# Fitting a nanobody to a strand and helix of an AF1514 family protein

An exposed strand offers backbone groups that need hydrogen-bond partners, while a neighboring helix presents a mixture of greasy, polar and charged side chains. A nanobody directed at this site on a bacterial AF1514 family protein has to accommodate both surfaces at once.

Target sequence: MQNILVSITGTELDFDSARGMAFSLAEKGNKDTSLVAWHDGIKQKHSPCCVRCELGGRPGWEVYGENHQGRLMIIFNDRQYVFIHT

Starting nanobody: QVQLQESGGGLVQAGGSLRLSCTASGRTDGILSMGWFRQAPGKDREFVAAINVPGGSTDNAGSVKGRFTISRDNAKNTVYLQMNSLKPEDTAVYYCAALVLVDERTQRVELYWGQGTQVTVSS

Predicted complex (target, then binder):
Amino acid sequence: MQNILVSITGTELDFDSARGMAFSLAEKGNKDTSLVAWHDGIKQKHSPCCVRCELGGRPGWEVYGENHQGRLMIIFNDRQYVFIHT
Amino acid sequence: QVQLQESGGGLVQAGGSLRLSCTASGRTDGILSMGWFRQAPGKDREFVAAINVPGGSTDNAGSVKGRFTISRDNAKNTVYLQMNSLKPEDTAVYYCAALVLVDERTQRVELYWGQGTQVTVSS
Repeated sequence: MQNILVSITGTELDFDSARGMAFSLAEKGNKDTSLVAWHDGIKQKHSPCCVRCELGGRPGWEVYGENHQGRLMIIFNDRQYVFIHT
Repeated sequence: QVQLQESGGGLVQAGGSLRLSCTASGRTDGILSMGWFRQAPGKDREFVAAINVPGGSTDNAGSVKGRFTISRDNAKNTVYLQMNSLKPEDTAVYYCAALVLVDERTQRVELYWGQGTQVTVSS
């Protein structure tokens, strides 16, 4: 799974804008890309919501994404938002 | 570094139309997408529209869907925002923005901003 690090300044980044940017970045390598996991570091929420909080020192949603065909991990502003795409 | 130059702003009556242009120059080979944000007085800068490079996929904010169209010409370095059915609430400084891959080795992406162009919609 490849990491993409995105730095956004000059605006208050929200979840929906970050999600839209993540889709735009992910579809360049896969036009049928799907969002398989995400983390909202501001609201302290993630998807899937029912995965273990931690697996081997890593967030459960991150491990889930890796094990469910995650290709890209798109990280905004030092994990303010994270999206895992196929 | 990427430099973004907007043009096409101005004063227009409600219901009217304007077309904004943004041309990218400098190190443009890393541009992944281009788009527009706007900032009304006393508000935060908000997303308006974006277009992917080179795929041409577009995304519009819900508040402007059906009224604004983002497009790109064959030169790949210029995007346009066609603004129709303008309302007084569309009054803002419109900023061109570009997502740029600035370091392929570390896969680092940054958002670059233009200086902005004023759009004023009178009632």

All structures and outcomes here are computed predictions rather than experimental measurements. Numbering runs sequentially along each chain, without an antibody scheme.

Initially, the nanobody's CDR3 loop pairs with the target's backbone at Leu5 and Ser7, while CDR1 and CDR2 meet the helix around target Ser24 and Glu27. Every swap is made in the nanobody, and each variant is compared with the running best.

## Glutamine 107 to arginine and leucine 111 to alanine

This CDR3 pair is disfavored by the calculation. Both positions keep their backbone hydrogen bonds, but Arg107 loses glutamine's hydrogen bond to target Gln2, and Ala111 offers less hydrocarbon to target Ile8. Either loss could be responsible.

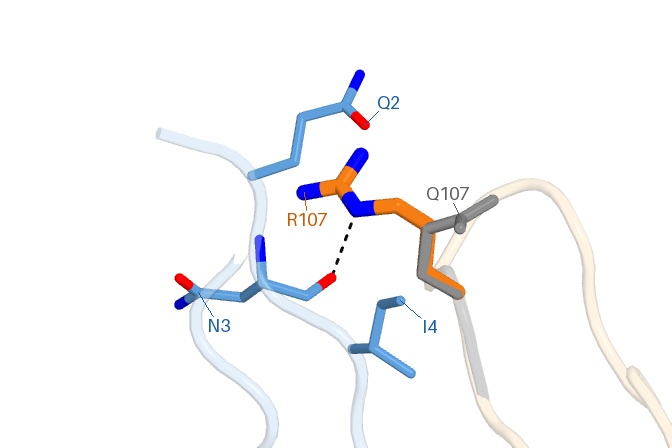
Glutamine 107 to arginine near target Gln2 and Ile4, with the old side chain gray, the new one orange and the target's residues blue. Each close-up shows one of several predicted models, with close polar atoms joined by dashes; a bond that most other predictions lack is treated as absent in the text.

## Serine 57 to alanine and leucine 99 to arginine

The variant comes out far behind in the prediction, with no reliable binding arrangement. In CDR2, alanine lacks the hydroxyl that bonded to target Glu27. In CDR3, arginine brings charge where leucine rested against nonpolar target Met21. Their effects cannot be separated.

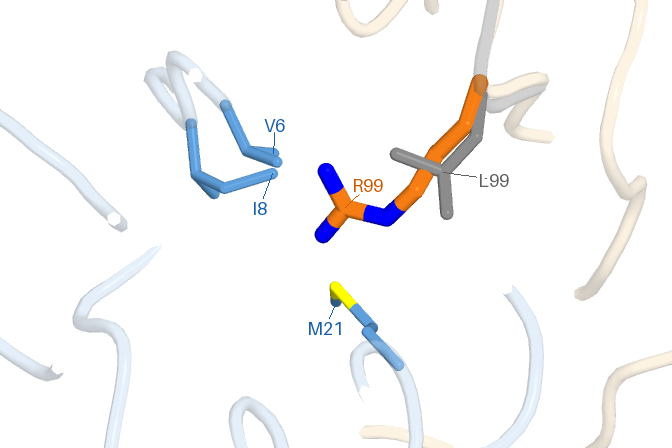
Leucine 99 to arginine, overlaid on the earlier pose, near target Val6, Ile8 and Met21.

## Arginine 108 to phenylalanine

This swap leaves predicted binding essentially unchanged. Arginine in CDR3 only grazed target Leu5, whereas the ring lies against both Leu5 and Ser7. The extra contact brings no evident benefit, and the starting design stays.

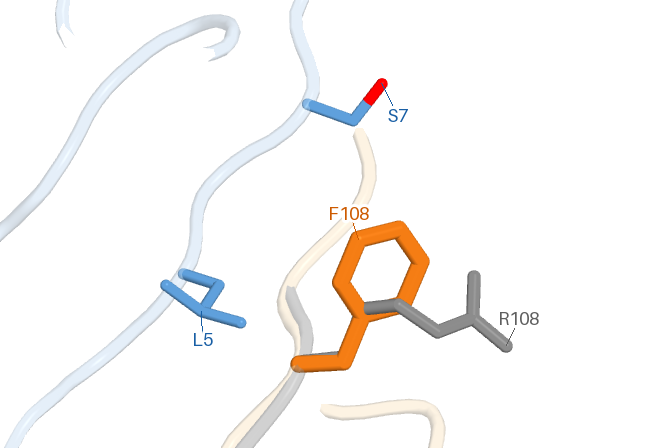
Arginine 108 to phenylalanine beside target Leu5 and Ser7.

## Leucine 99 to phenylalanine

Phenylalanine is strongly disfavored by the calculation, which cannot place the nanobody with confidence. Both side chains are hydrophobic, so the space beside target Met21 probably suits leucine's shape better than a larger, rigid ring.

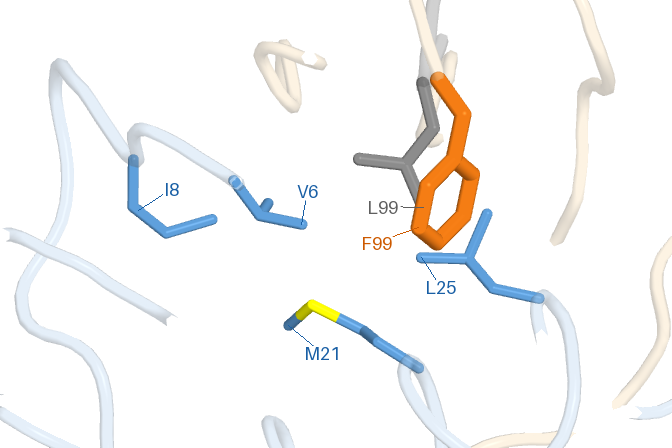
Leucine 99 to phenylalanine among target Val6, Ile8, Met21 and Leu25.

## Serine 57 to isoleucine and arginine 108 to lysine

Together these are predicted to destabilize the complex severely, leaving its geometry uncertain. Lysine preserves the charge at a position with little contact. Isoleucine, unable to replace serine's hydrogen bond to target Glu27, is the likelier culprit, though it is not tested alone.

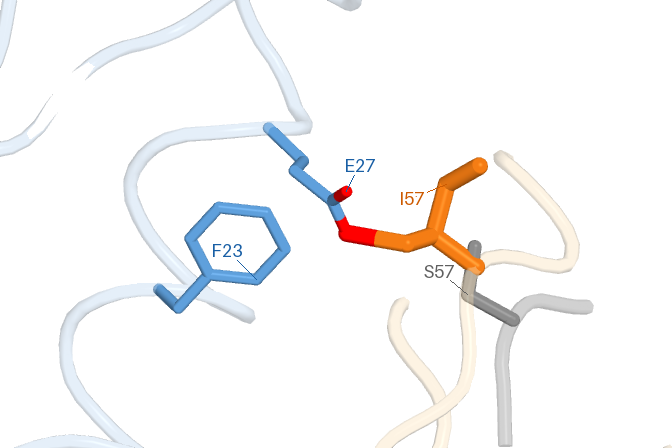
Serine 57 to isoleucine near target Phe23 and Glu27.

## Leucine 32 to arginine and arginine 108 to phenylalanine

The combination is predicted to boost binding and becomes the running best. Phe108 again covers target Leu5 and Ser7. Since it made no difference alone, the gain points to Arg32 in CDR1, perhaps in concert with it.

The contacts do not readily explain this. Like leucine, Arg32 lies against target Leu25 and Lys28, but it loses a backbone hydrogen bond to Lys28 and brings two positive charges together. Nanobody Val109 gains contact with Leu25, while CDR2 loses two hydrogen bonds.

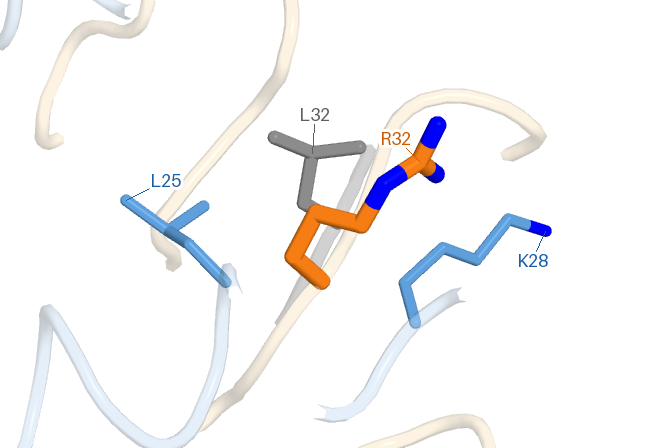
Leucine 32 to arginine beside target Leu25 and Lys28.

## Asparagine 52 to glycine

Glycine comes out ahead in the prediction and is carried forward. This CDR2 swap gives up hydrogen bonds to target Ser24 and Glu27, yet nanobody Ser57 now reaches target Phe23. Removing the side chain may let the loop settle more comfortably against the helix.

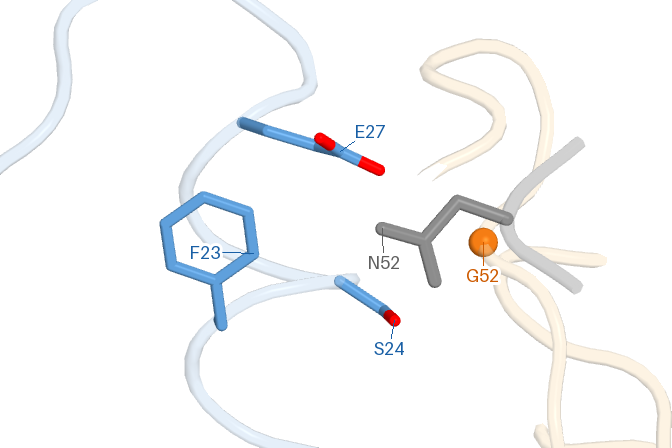
Asparagine 52 to glycine near target Phe23, Ser24 and Glu27.

## Proline 54 to glutamine and glutamine 107 to threonine

These swaps are predicted to diminish binding. Gln54 in CDR2 touches target Lys28, as proline did. The shorter Thr107 keeps its contacts with target Ile4 and Leu5 but no longer reaches Gln2, a possible source of the decline.

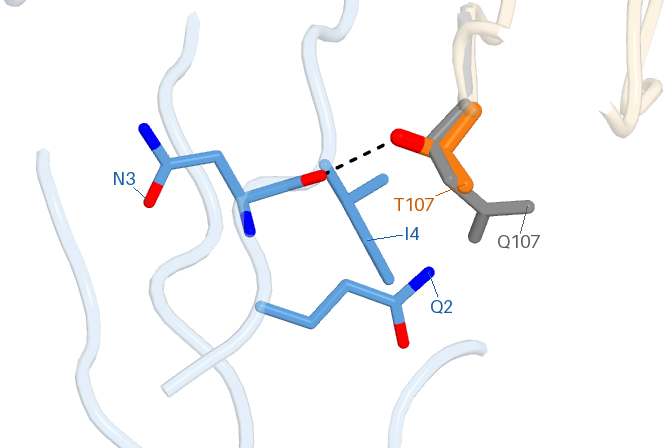
Glutamine 107 to threonine beside target Gln2, Asn3 and Ile4.

## Serine 33 to glutamate and glycine 52 to isoleucine

The calculation heavily disfavors this variant and finds no dependable pose. Ser33 in CDR1 and Gly52 both only brushed target Ser24. Larger side chains may crowd the helix, and glutamate could also repel target Glu27.

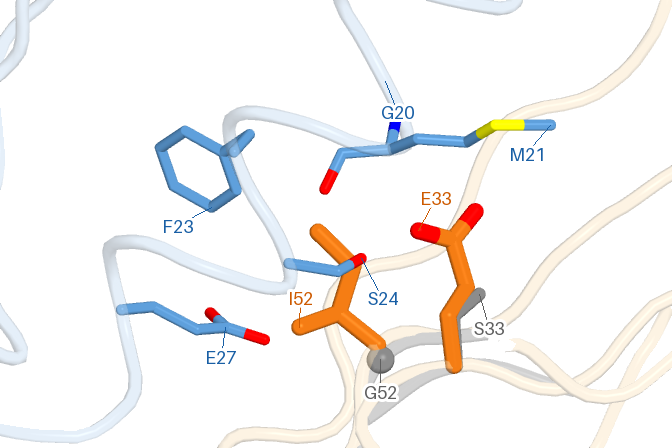
Serine 33 to glutamate and glycine 52 to isoleucine, overlaid on the earlier pose, near target Met21, Ser24 and Glu27.

## Serine 33 to threonine

Threonine comes out behind in the prediction. Its extra methyl group turns a glancing contact with target Ser24 into closer packing, which suggests that even modest bulk is unwelcome here.

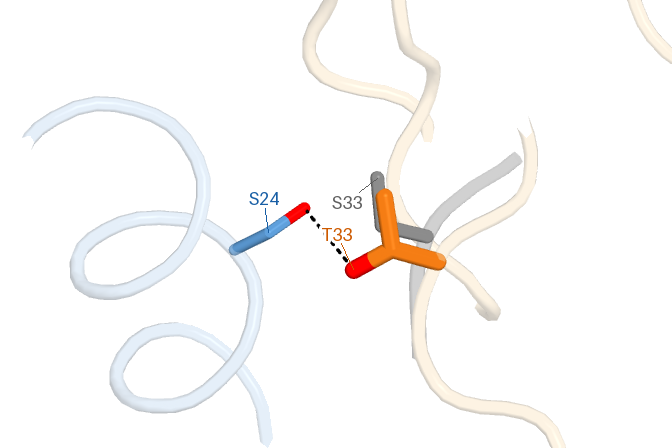
Serine 33 to threonine beside target Ser24.

## Leucine 99 to asparagine

This swap is predicted to diminish binding sharply, and no convincing complex emerges. In the running best, leucine lies against target Met21 and Leu25. Asparagine is similar in size but polar, so the position appears to need hydrophobicity as well as shape.

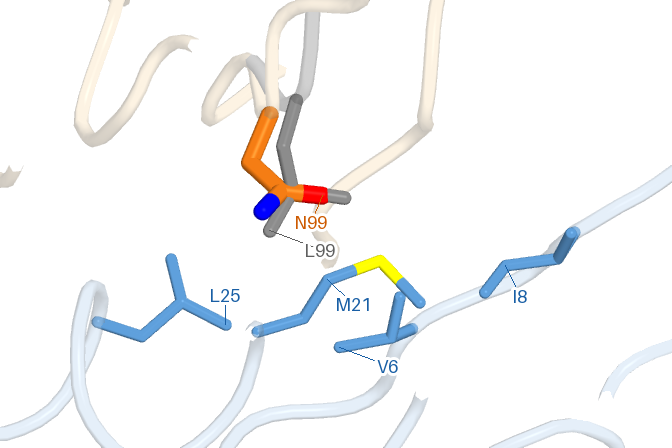
Leucine 99 to asparagine among target Val6, Ile8, Met21 and Leu25.

## Glycine 52 to phenylalanine and proline 54 to lysine

The pair falls far behind in the prediction. Phe52 presses on target Ser24, Lys54 gives up proline's contact with target Lys28, and nanobody Ser57 leaves target Phe23. The ring may push CDR2 away, although repulsion between the lysines could also contribute.

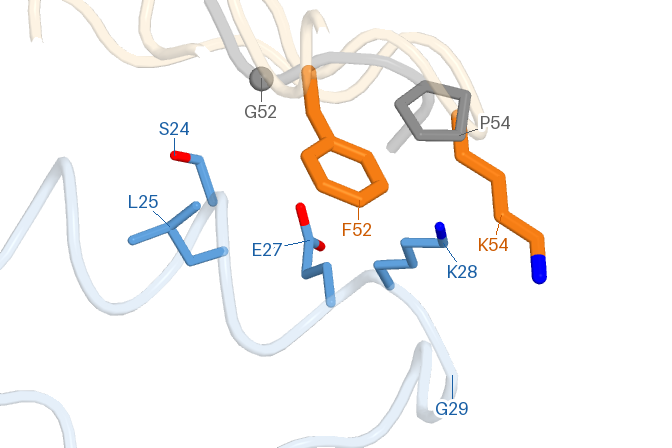
Glycine 52 to phenylalanine and proline 54 to lysine near target Ser24, Glu27 and Lys28.

## Proline 54 to serine and valine 109 to isoleucine

This variant is predicted to stabilize the complex and becomes the running best. Position 54 trades contact with target Lys28 for a backbone hydrogen bond to Glu27, plausibly because serine has the amide hydrogen that proline lacks. In CDR3, Ile109 keeps the strand pairing and adds target Ile4 to valine's partners, Val6 and Leu25. Either swap may supply the gain.

Elsewhere, nanobody Ser33 gains a hydrogen bond to target Ser24, while Arg32 loses its packing on the target.

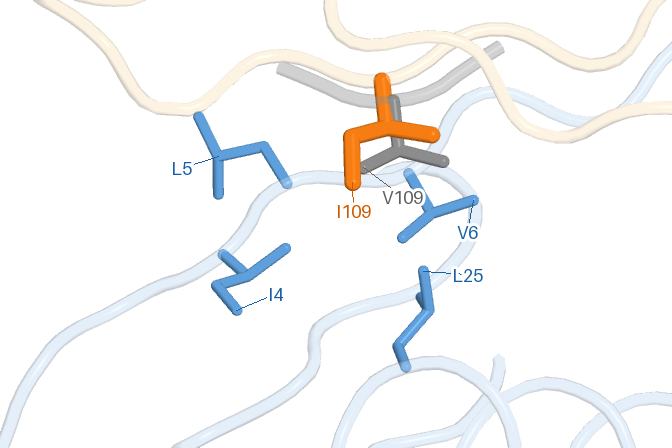
Valine 109 to isoleucine among target Ile4, Val6 and Leu25.

## Serine 54 to glycine

The calculation is indifferent to this swap, so serine stays. The backbone hydrogen bond to target Glu27 survives, and nanobody Gly55 adds another. Serine's hydroxyl therefore seems dispensable.

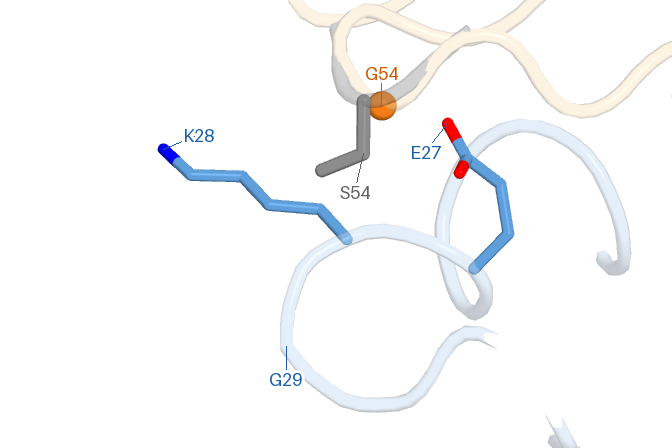
Serine 54 to glycine near target Glu27, Lys28 and Gly29.

## Glutamine 107 to arginine and isoleucine 109 to tryptophan

A large loss of binding is predicted, with no trustworthy pose. Tryptophan may be too bulky for isoleucine's niche among target Ile4, Val6 and Leu25. However, Arg107, near target Gln2, also appeared in an earlier disfavored pair and may share responsibility.

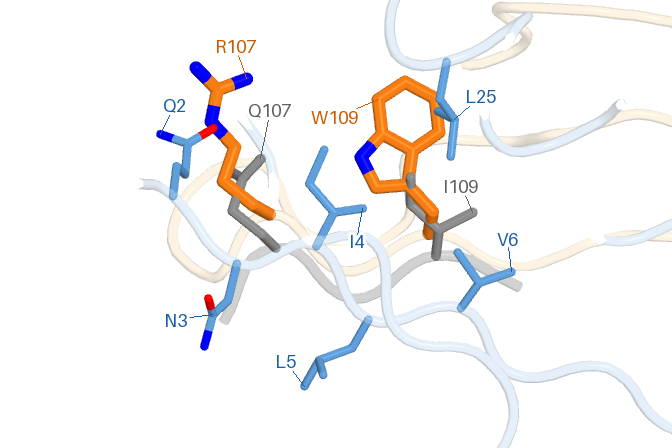
Isoleucine 109 to tryptophan and glutamine 107 to arginine near target Gln2, Ile4, Val6 and Leu25.

## Glutamine 107 to aspartate and phenylalanine 108 to valine

These swaps are disfavored by the calculation. Asp107 gains a hydrogen bond to target Gln2, but the smaller Val108 loses contact with target Ser7. Farther away, nanobody Val53 and Ser54 lose their backbone bonds to target Glu27. A new one from Gly52, and a salt bridge from nanobody Asp59 to target Arg19, apparently fail to compensate.

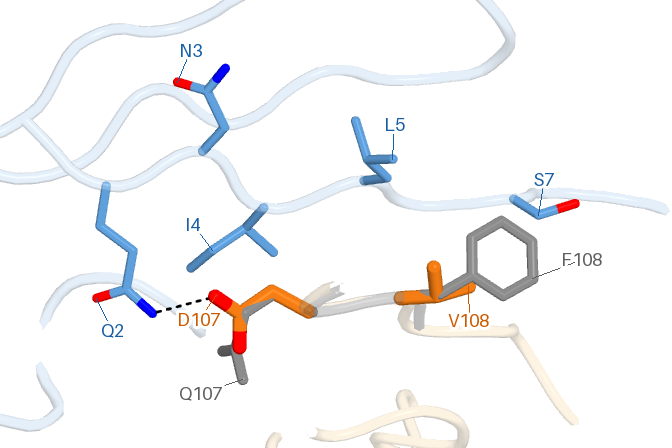
Glutamine 107 to aspartate and phenylalanine 108 to valine along target Gln2, Ile4, Leu5 and Ser7.

## Phenylalanine 108 to isoleucine and leucine 111 to isoleucine

The variant comes out about level in the prediction and is not adopted. Ile108 keeps target Leu5 but loses Ser7, while Ile111 retains leucine's contacts and adds target Thr9. The changes may be individually minor or may cancel.

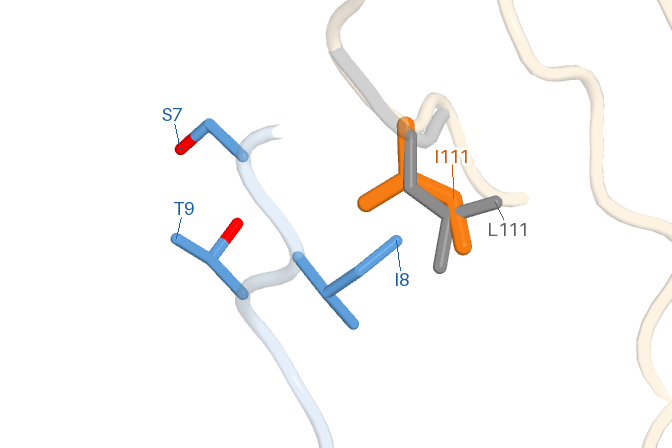
Leucine 111 to isoleucine beside target Ser7, Ile8 and Thr9.

## Glycine 56 to tyrosine and isoleucine 109 to serine

This pair is predicted to destabilize the complex greatly. Tyr56 in CDR2 lies against target Phe23 and Glu27 but loses glycine's backbone bond to Glu27. Ser109 maintains the strand pairing yet abandons target Ile4, Val6 and Leu25, suggesting that backbone pairing needs support from side chains.

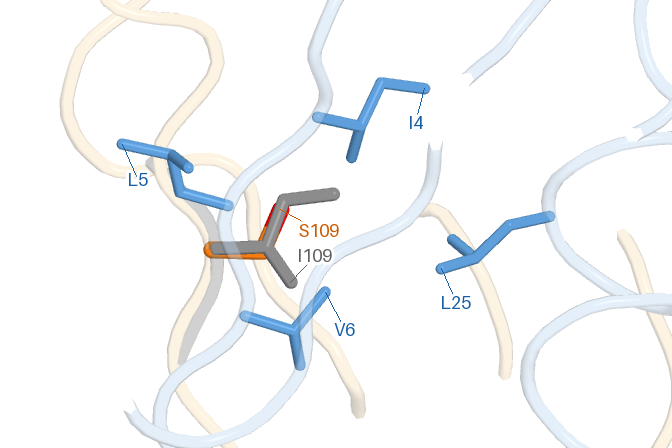
Isoleucine 109 to serine among target Ile4, Val6 and Leu25.

## What the target asks of a binder

The best design carries Arg32, Gly52, Ser54, Phe108 and Ile109. It comes out far ahead of the start in the prediction, with a confidently modelled interface.

Final nanobody: QVQLQESGGGLVQAGGSLRLSCTASGRTDGIRSMGWFRQAPGKDREFVAAIGVSGGSTDNAGSVKGRFTISRDNAKNTVYLQMNSLKPEDTAVYYCAALVLVDERTQFIELYWGQGTQVTVSS

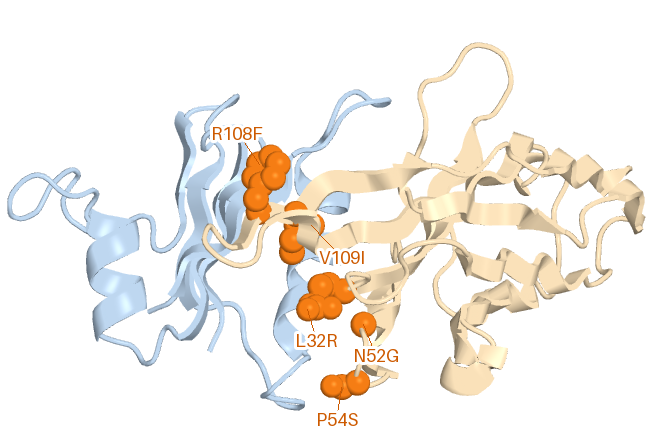
The final complex, with the target pale blue, the nanobody pale orange and side chains that differ from the start as orange spheres.

The predictions favor a CDR3 whose positions 107, 109 and 111 pair with the target's backbone at Leu5 and Ser7, supported by medium-sized aliphatic side chains. Leu99 against target Met21 and Leu25 is the clearest case, since both an aromatic and a polar replacement fare badly. Isoleucine suits position 109, leucine or isoleucine suits 111, and every variant replacing Gln107 falls behind. Position 108 is more tolerant. Framework residues Phe37, Phe47 and Trp113 add contacts, though their importance is untested.

Along the helix, the calculation favors small residues: Ser33 and Gly52 facing target Ser24, and serine or glycine at 54, with CDR2 backbone groups bonding to target Glu27. Gly56 and Ser57 are prudent to keep, although their replacements were tried only in pairs. The predictions argue against bulk beside the helix, and against polar or oversized side chains at position 99 and probably 109.